Shaping a minibinder against a PqqD family protein

The target was a PqqD family protein, or possibly one domain of it: MTKLSRSSKIVVSKDVVSCDLGGETAMLDMKEGIYYGLNEMGTIIWEYIQEPITLQEIVDKILVEYEVDEETCFRDLVELVEEMSKNGLVKIS

The starting design was a minibinder of 67 residues: MSDKEFIKELEEKIKDLPPEKQLILIVAYFIRRHRRENPGFYVLEDFSEEEQEFFRKKYKKYKEELQ

In silico complex, binder last:
């Protein structure tokens, strides 16, 4: 996997559809017929990546709304994005 | 509610929607029915055989219509 940096751009894969469950997200890979879920924070991030956005921009948006440590936020974001990328749910550039 | 009754009610709710919308709503209703502790990112392995078959039939029909 390509190493992620703050300047990496993330966007949802076009083959993935999703549905908001009131703070959680159901996701379906339409190409493979495999389904996934995201918790509350993952759902917020999923909404941000519907259009291309950098990891730093996502961190900045989270810090506006939540009192969290910036480095912890970035680390957790990278872990989530790596998991989504491994499963083909996002594109990284 | 039994798996069969749940599936019957679900099909009535979604039958007039576009195929892609039907599929994602099926997954959404399955998640809601089978609540799990939320670990951040999860796959949904615990659905009953009847629920899985319902999804597979809808997915197969969707794939056939893409040709």
């Amino acid at each position: 996997m390509t190493k992620l940096s703050r300047s990496s751009k993330i966007v949802v894969s076009k083959d993935v559809v999703s549905c908001d469950l009131g703070g959680e997200t159901a996701m379906l890979d339409m190409k493979e017929g495999i389904y996934y879920g995201l918790n509350e924070m993952g759902t917020i991030i999923w909404e941000y990546i519907q259009e291309p956005i950098t990891l730093q921009e996502i961190v900045d948006k989270i810090l506006v709304e939540y009192e969290v440590d910036e480095e912890t936020c970035f680390r957790d974001l990278v872990e989530l994005v790596e998991e989504m990328s491994k499963n083909g749910l996002v594109k990284i550039s | 509610m039994s798996d069969k009754e749940f599936i019957k009610e679900l099909e009535e709710k979604i039958k007039d929607l576009p195929p892609e919308k039907q599929l994602i709503l099926i997954v959404a209703y399955f998640i809601r029915r089978h609540r799990r502790e939320n670990p951040g990112f999860y796959v949904l392995e615990d659905f009953s055989e009847e629920e899985q078959e319902f999804f597979r039939k809808k997915y197969k029909k969707y794939k056939e219509e893409l040709q």

The site centred on the target's beta strands. The binder's second helix lay across target Val17, Cys19, Leu21 and Ala26. The loop after it ran beside the target strand bearing Tyr35, Tyr36 and Gly37, and extended binder Phe41 toward the target helix around Glu83. The binder's third helix covered target Leu28, Tyr35 and the loop containing Met30. Every structure and every effect on binding described here was computed, not measured.

The first step combined A28E in the second helix with K63P in the third, and gave a predicted loss. Binder Ala28 had rested against target Leu21, while Lys63 had no lasting contact. The mutant could not be placed reliably on the target. A charge beside a hydrophobic residue could have been responsible, as could a proline within a helix, and neither mutation was kept.

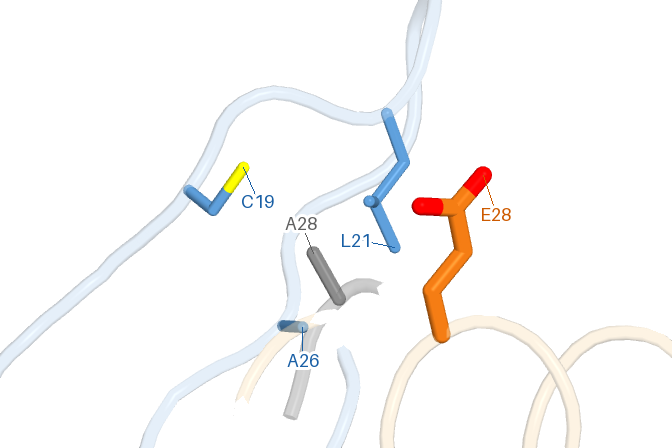
A28E beside target Cys19, Leu21 and Ala26, with the old side chain in gray, the new one in orange and target residues in blue. These views use one predicted model apiece and draw its polar contacts as dashes; the text counts only contacts that most of the models share.

G40H and F55Y, made together on the starting design, brought a predicted loss. Binder Gly40 had formed a backbone hydrogen bond with target Asn39, and binder Phe55 had lain against target Leu28 and Tyr35. No trustworthy arrangement emerged for the mutant, so it remained open whether the trouble was added bulk in the loop or a hydroxyl group in a largely nonpolar contact.

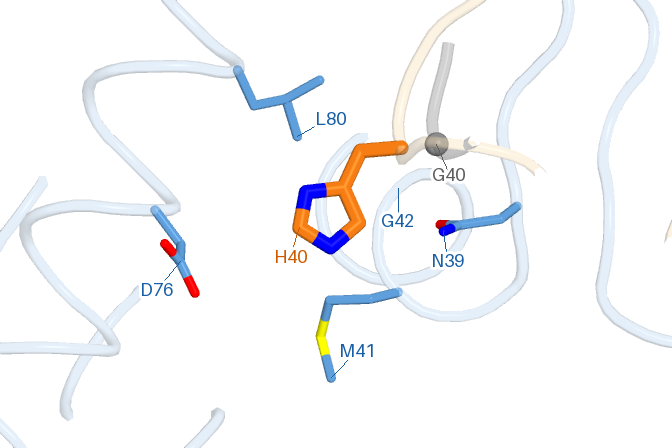
G40H with target Asn39, Met41, Asp76 and Leu80.

A28P alone left predicted binding about unchanged. Proline touched target Leu21 as alanine had. Elsewhere, binder Ile31 reached target Glu24 and binder Glu37 bonded through its backbone to target Asn39, while contacts with target Ser18, Ala26 and Met30 were lost near the start of the helix. These shifts may have cancelled, and the starting design remained the best so far.

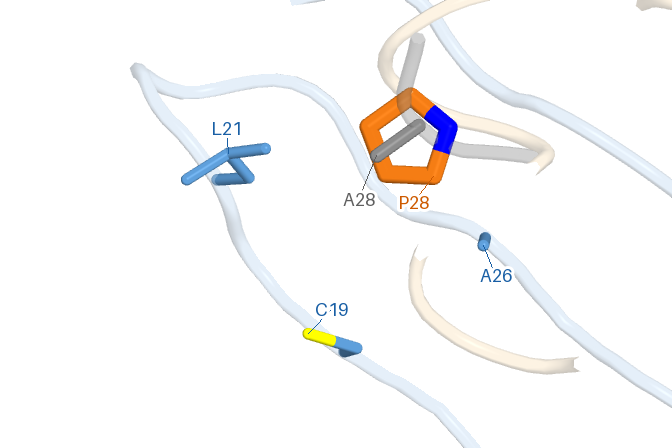
A28P near target Cys19, Leu21 and Ala26, with the old binder laid onto the new pose.

The next step, L44V in the binder's loop, produced a large predicted gain. Leucine had simply leaned on target Tyr35. Valine kept that contact, added target Tyr36 and formed a backbone hydrogen bond with Tyr35. Valine branches at its beta carbon and favors an extended backbone, so it probably helped the loop pair with the target strand. Binder Leu23 and Ala28 lost touch with target Leu28 and Leu21, respectively, but the mutant became the best design so far.

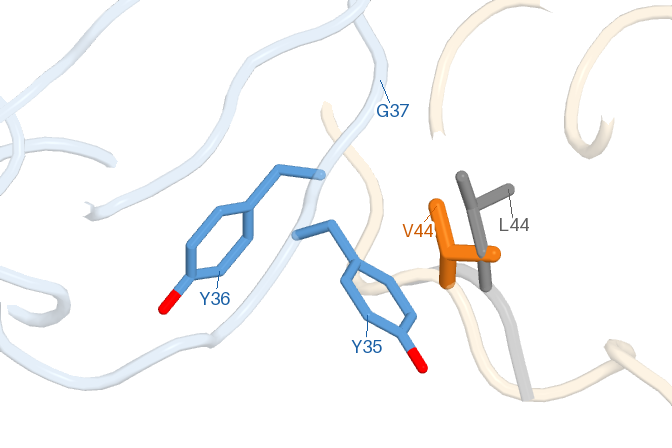
L44V alongside target Tyr35, Tyr36 and Gly37.

Adding G40S, F55N and Y59N to that design caused a large predicted loss and left no dependable model of the complex. Binder Tyr59 had rested on target Met30 and Gly33 and hydrogen bonded to the backbone there and at Lys31. Asparagine would be too short and polar to cover the same surface, or the patch of target Leu28 and Tyr35 under binder Phe55. Removing both rings was a plausible cause, although this step did not separate it from the change at Gly40, beside target Asn39.

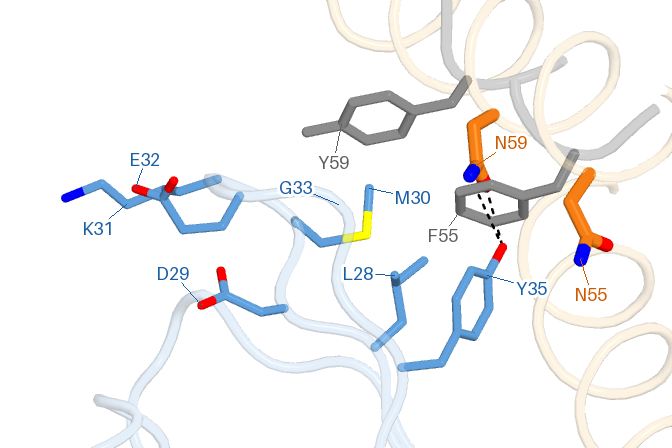
Y59N and F55N with target Leu28, Met30, Lys31, Gly33 and Tyr35.

I31N, in the second helix, gave a predicted gain and was carried forward. Isoleucine had touched target Leu21 and Ala26, whereas asparagine had no consistent partner, so its own contacts did not explain the result. Around it, binder Ala28 and Tyr29 settled onto target Leu21, and binder Tyr42 reached target Leu38. Removing the isoleucine may have let the helix and loop sit more comfortably.

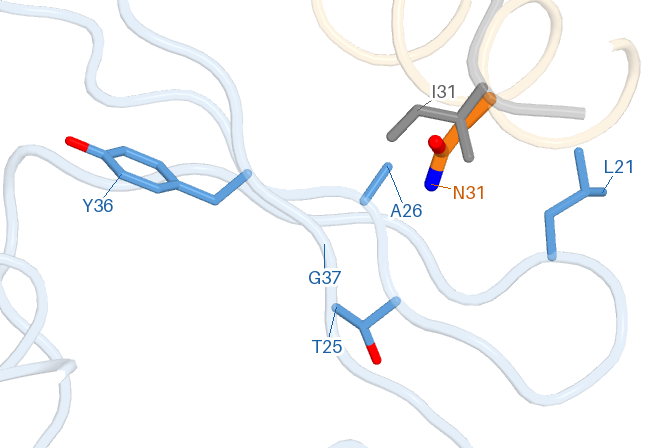
I31N facing target Leu21, Thr25, Ala26 and Gly37.

A step pairing the loop mutations P39K and G40S yielded a large predicted gain, and both were kept. Binder Pro39 had only grazed target Asn39, but Lys39 made a backbone hydrogen bond to it, and Ser40 preserved the bond that glycine had made. Binder Val27 and Phe30 gained contacts with target Ala26 and Tyr35, respectively, and binder Asn31 bonded to the backbone of target Thr25, while a few other contacts lapsed. Replacing proline frees the backbone and restores an amide hydrogen, which may have mattered more than lysine's charge, though neither mutation was tested alone.

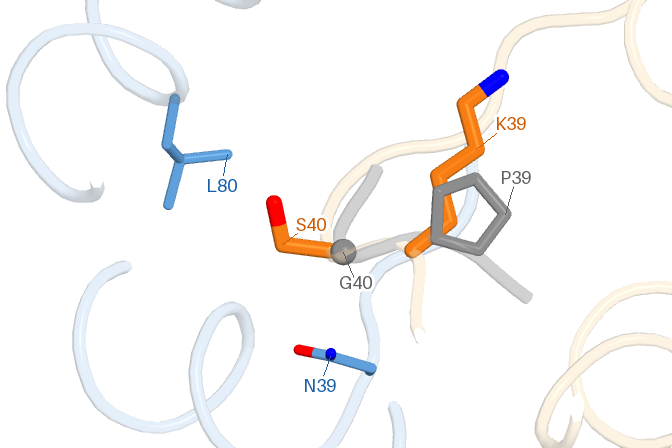
G40S and P39K next to target Asn39 and Leu80.

P18S, N31V and F41L together brought a predicted gain. Binder position 18 had no stable contact before or after. At 31, valine gave up asparagine's hydrogen bonds to the backbone of target Thr25 and Leu38, kept the contact with Gly37 and added Leu21 and Ala26. At 41, leucine stayed in the largely hydrophobic pocket of target Tyr36, Leu38, Glu83, Met84 and Leu89, without phenylalanine's reach to Leu80 and Asn87. Binder Asn38 also gained hydrogen bonds to target Asn39. A better fit at either 31 or 41 could have contributed, and all three mutations entered the best design so far.

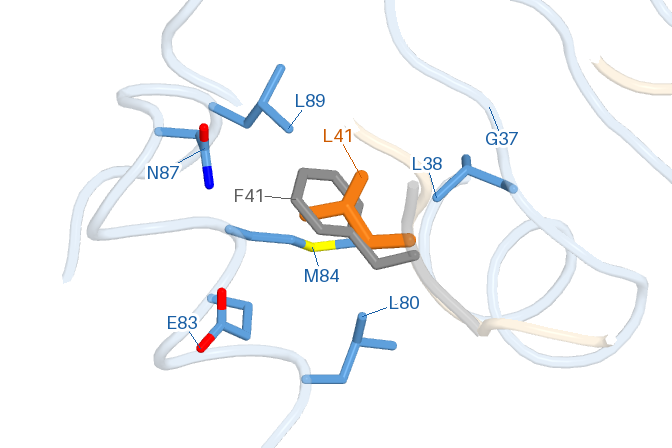
F41L among target Leu38, Leu80, Glu83, Met84, Asn87 and Leu89.

V31L resulted in a predicted loss. Leucine still touched target Leu21 and Ala26 but no longer Gly37. Despite some new contacts, including a salt bridge from binder Arg36 to target Glu24, binder Val27 and Phe30 parted from target Ala26 and Tyr35, and binder Arg32 lost its bond to the Leu21 backbone. Since isoleucine had also fared worse than asparagine, the space at 31 seemed to suit a smaller side chain. Valine stayed.

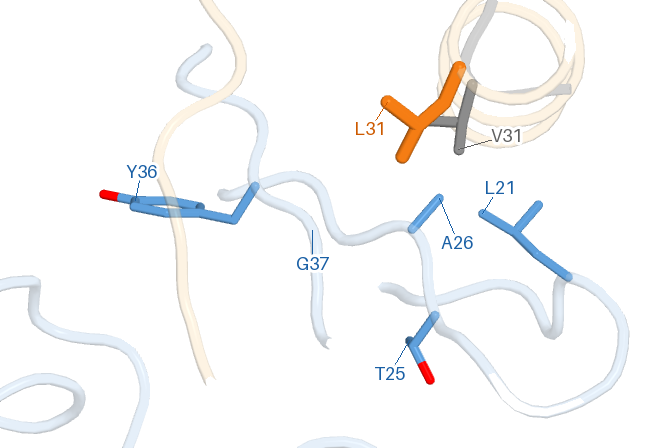
V31L near target Leu21, Ala26 and Gly37, with the old binder superimposed on the new pose.

With E20Y and Y59L came a large predicted loss. Both original binder residues had lain against target Met30. Afterwards Tyr20 merely brushed target Val17, and Leu59 hardly reached Met30. Leucine has no hydroxyl group to replace tyrosine's hydrogen bonds to the backbone of target Met30, Lys31 and Gly33. The pair probably loosened the hold on this target loop, and it was discarded.

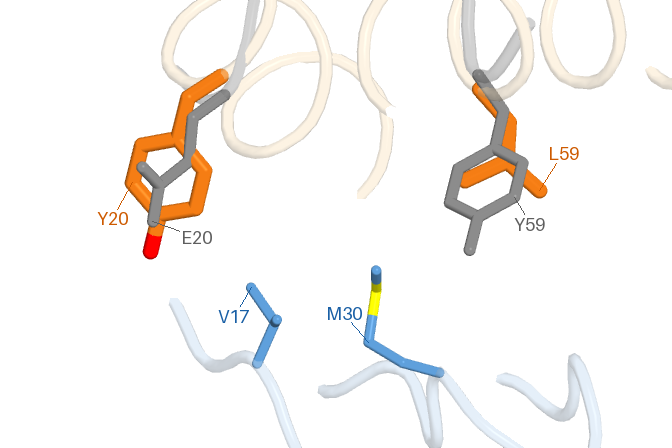
Y59L and E20Y with target Val17 and Met30, the old binder overlaid on the new pose.

The step combining L23R, L41Y and Y42W led to a large predicted loss, with no clear placement of the binder. Binder Leu23 had sat at the fringe of target Leu28 and Met30, Leu41 had filled the pocket, and Tyr42 had paired its backbone with target Gly37. A charge near a nonpolar patch, a polar ring in the pocket and extra bulk along the strand were all possible causes that could not be told apart.

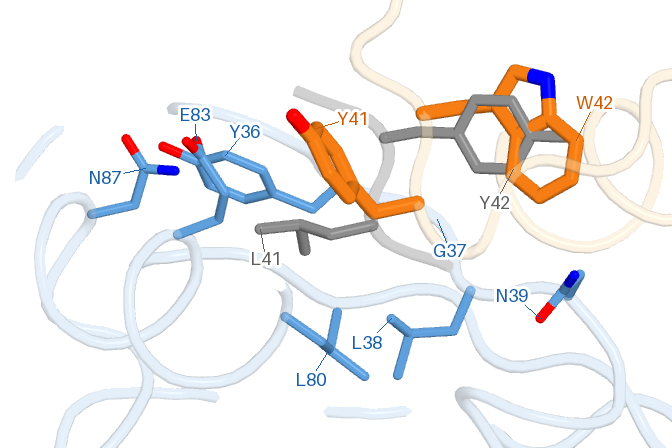
L41Y and Y42W beside target Tyr36, Gly37, Leu38 and Glu83.

L41H with V44M also gave a large predicted loss. Histidine kept contact with target Tyr36 and Glu83 but not with the hydrophobic Leu38, Met84 and Leu89, as might be expected of a polar ring. Methionine touched target Ile34 and Tyr35 just as valine did in the best design so far, and binder Asn38 lost its bonds to target Asn39. The contacts pointed toward position 41, although losing valine's preference for a strand may have added to the cost.

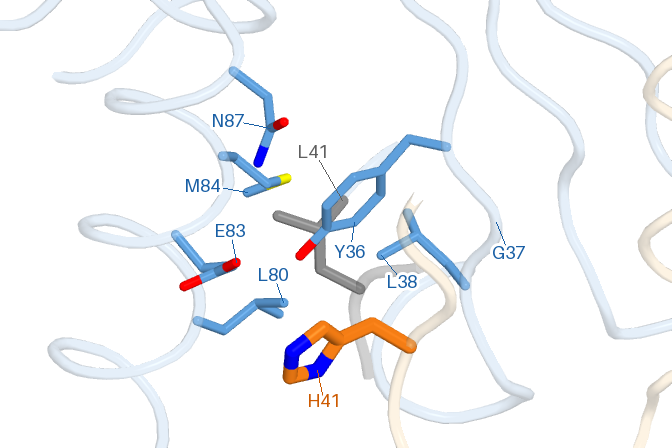
L41H with target Tyr36, Leu38, Glu83 and Met84.

S40E made no appreciable difference to predicted binding. In the best design so far, binder Ser40 touched only target Leu80. Glutamate retained that contact, lay against target Asn39 and formed a backbone hydrogen bond with it. The position evidently had room for a long, flexible, charged side chain, but serine was kept.

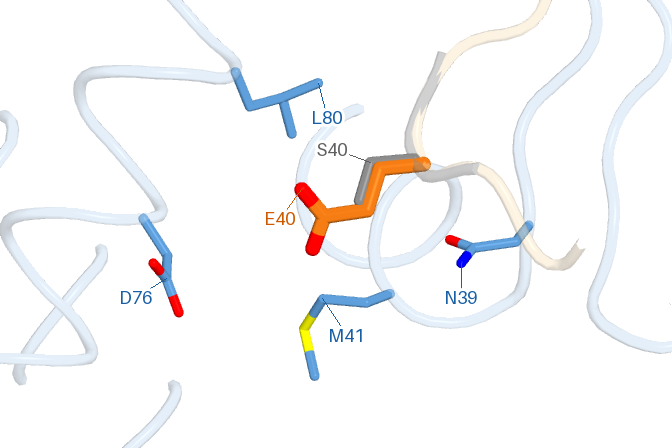
S40E near target Asn39, Met41, Asp76 and Leu80.

At the same position, S40I caused a large predicted loss. Isoleucine made the same contacts with target Asn39 and Leu80 as glutamate, so these could not explain the difference. This time, however, binder Asn38 lost its hydrogen bonds to target Asn39, and binder Val27 shifted from target Ala26 to Leu28. A bulky, beta-branched side chain may have distorted the loop, even though binder Lys39 and Tyr42 each picked up a contact.

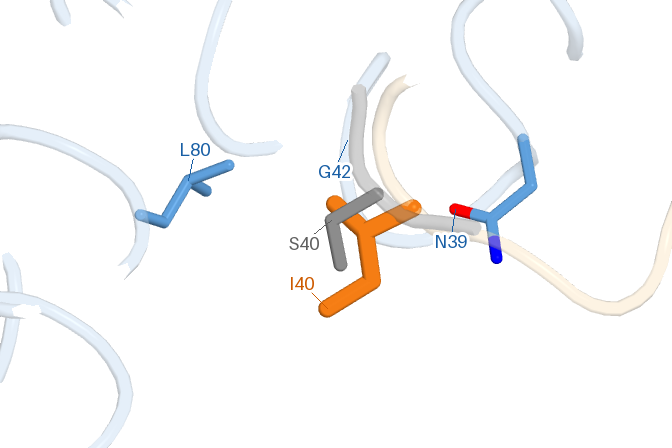
S40I beside target Asn39, Gly42 and Leu80.

A28W, R35Y and L41V, introduced together, produced a large predicted loss. Tryptophan spread from target Leu21 onto Ala26, and binder Val31 lost both, which suggested crowding. Tyrosine at binder position 35 touched target Glu24 and Asn39 but could not replace arginine's salt bridge to Glu24. Valine at 41 reached only target Glu83, leaving the hydrophobic pocket unfilled. Any of the three could have been costly, and none was retained.

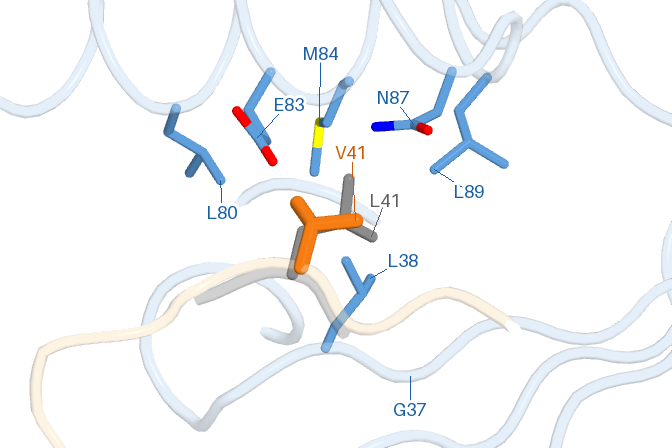
L41V with target Leu38, Glu83, Met84 and Leu89.

The combination of E20D, R32Y and L41A likewise gave a large predicted loss. The shorter Asp20 scarcely met target Met30. Binder Arg32 had lain on target Leu21, bonded to its backbone and formed a salt bridge with Glu24, whereas tyrosine only skimmed Leu21. Alanine at 41 kept just target Tyr36, and binder Asn38 and Lys39 lost their bonds to target Asn39. With contacts thinned at all three positions, no single mutation could be blamed.

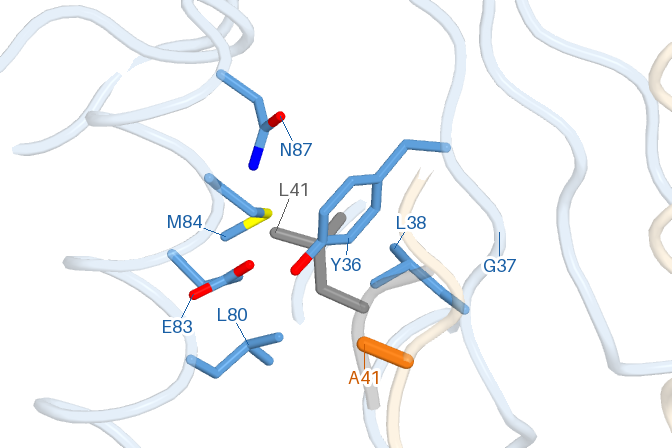
L41A with target Tyr36, Leu38, Glu83 and Met84.

The best design overall carried P18S, I31V, P39K, G40S, F41L and L44V. It showed a large predicted gain over the start, and its interface was modelled with confidence.

Its sequence was: MSDKEFIKELEEKIKDLSPEKQLILIVAYFVRRHRRENKSLYVVEDFSEEEQEFFRKKYKKYKEELQ

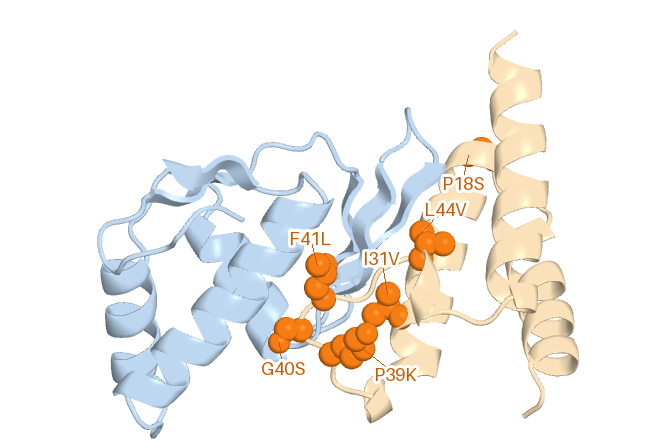
The final complex, with the target in pale blue, the binder in pale orange and the side chains that differ from the start as orange spheres.

The predictions favored, above all, a binder loop that could follow the target strand from Tyr35 toward Asn39 and hydrogen bond to its backbone. Valine at binder position 44 was the clearest single improvement over the residue it replaced. Binder Tyr42 paired with target Gly37, and binder Asn38 and Lys39, the latter in place of proline, held target Asn39. Position 40 accepted serine or glutamate but not isoleucine. Leucine or phenylalanine at 41 filled the pocket of target Leu38, Met84 and Leu89, while designs with smaller or more polar residues there all lost ground, though always alongside other mutations.

On the binder's second helix, the predictions favored compact side chains facing target Leu21 and Ala26, with alanine at 28 and valine rather than leucine at 31. The best design also kept Arg32 and Arg35 opposite target Glu24, Phe55 on target Leu28 and Tyr35, and Glu20 and Tyr59 at the target's Met30 loop, although the case for these rested on combined mutations. The changes they disfavored were those that appeared to crowd the helix, strain the loop, empty the pocket or strip the aromatic contacts from the third helix.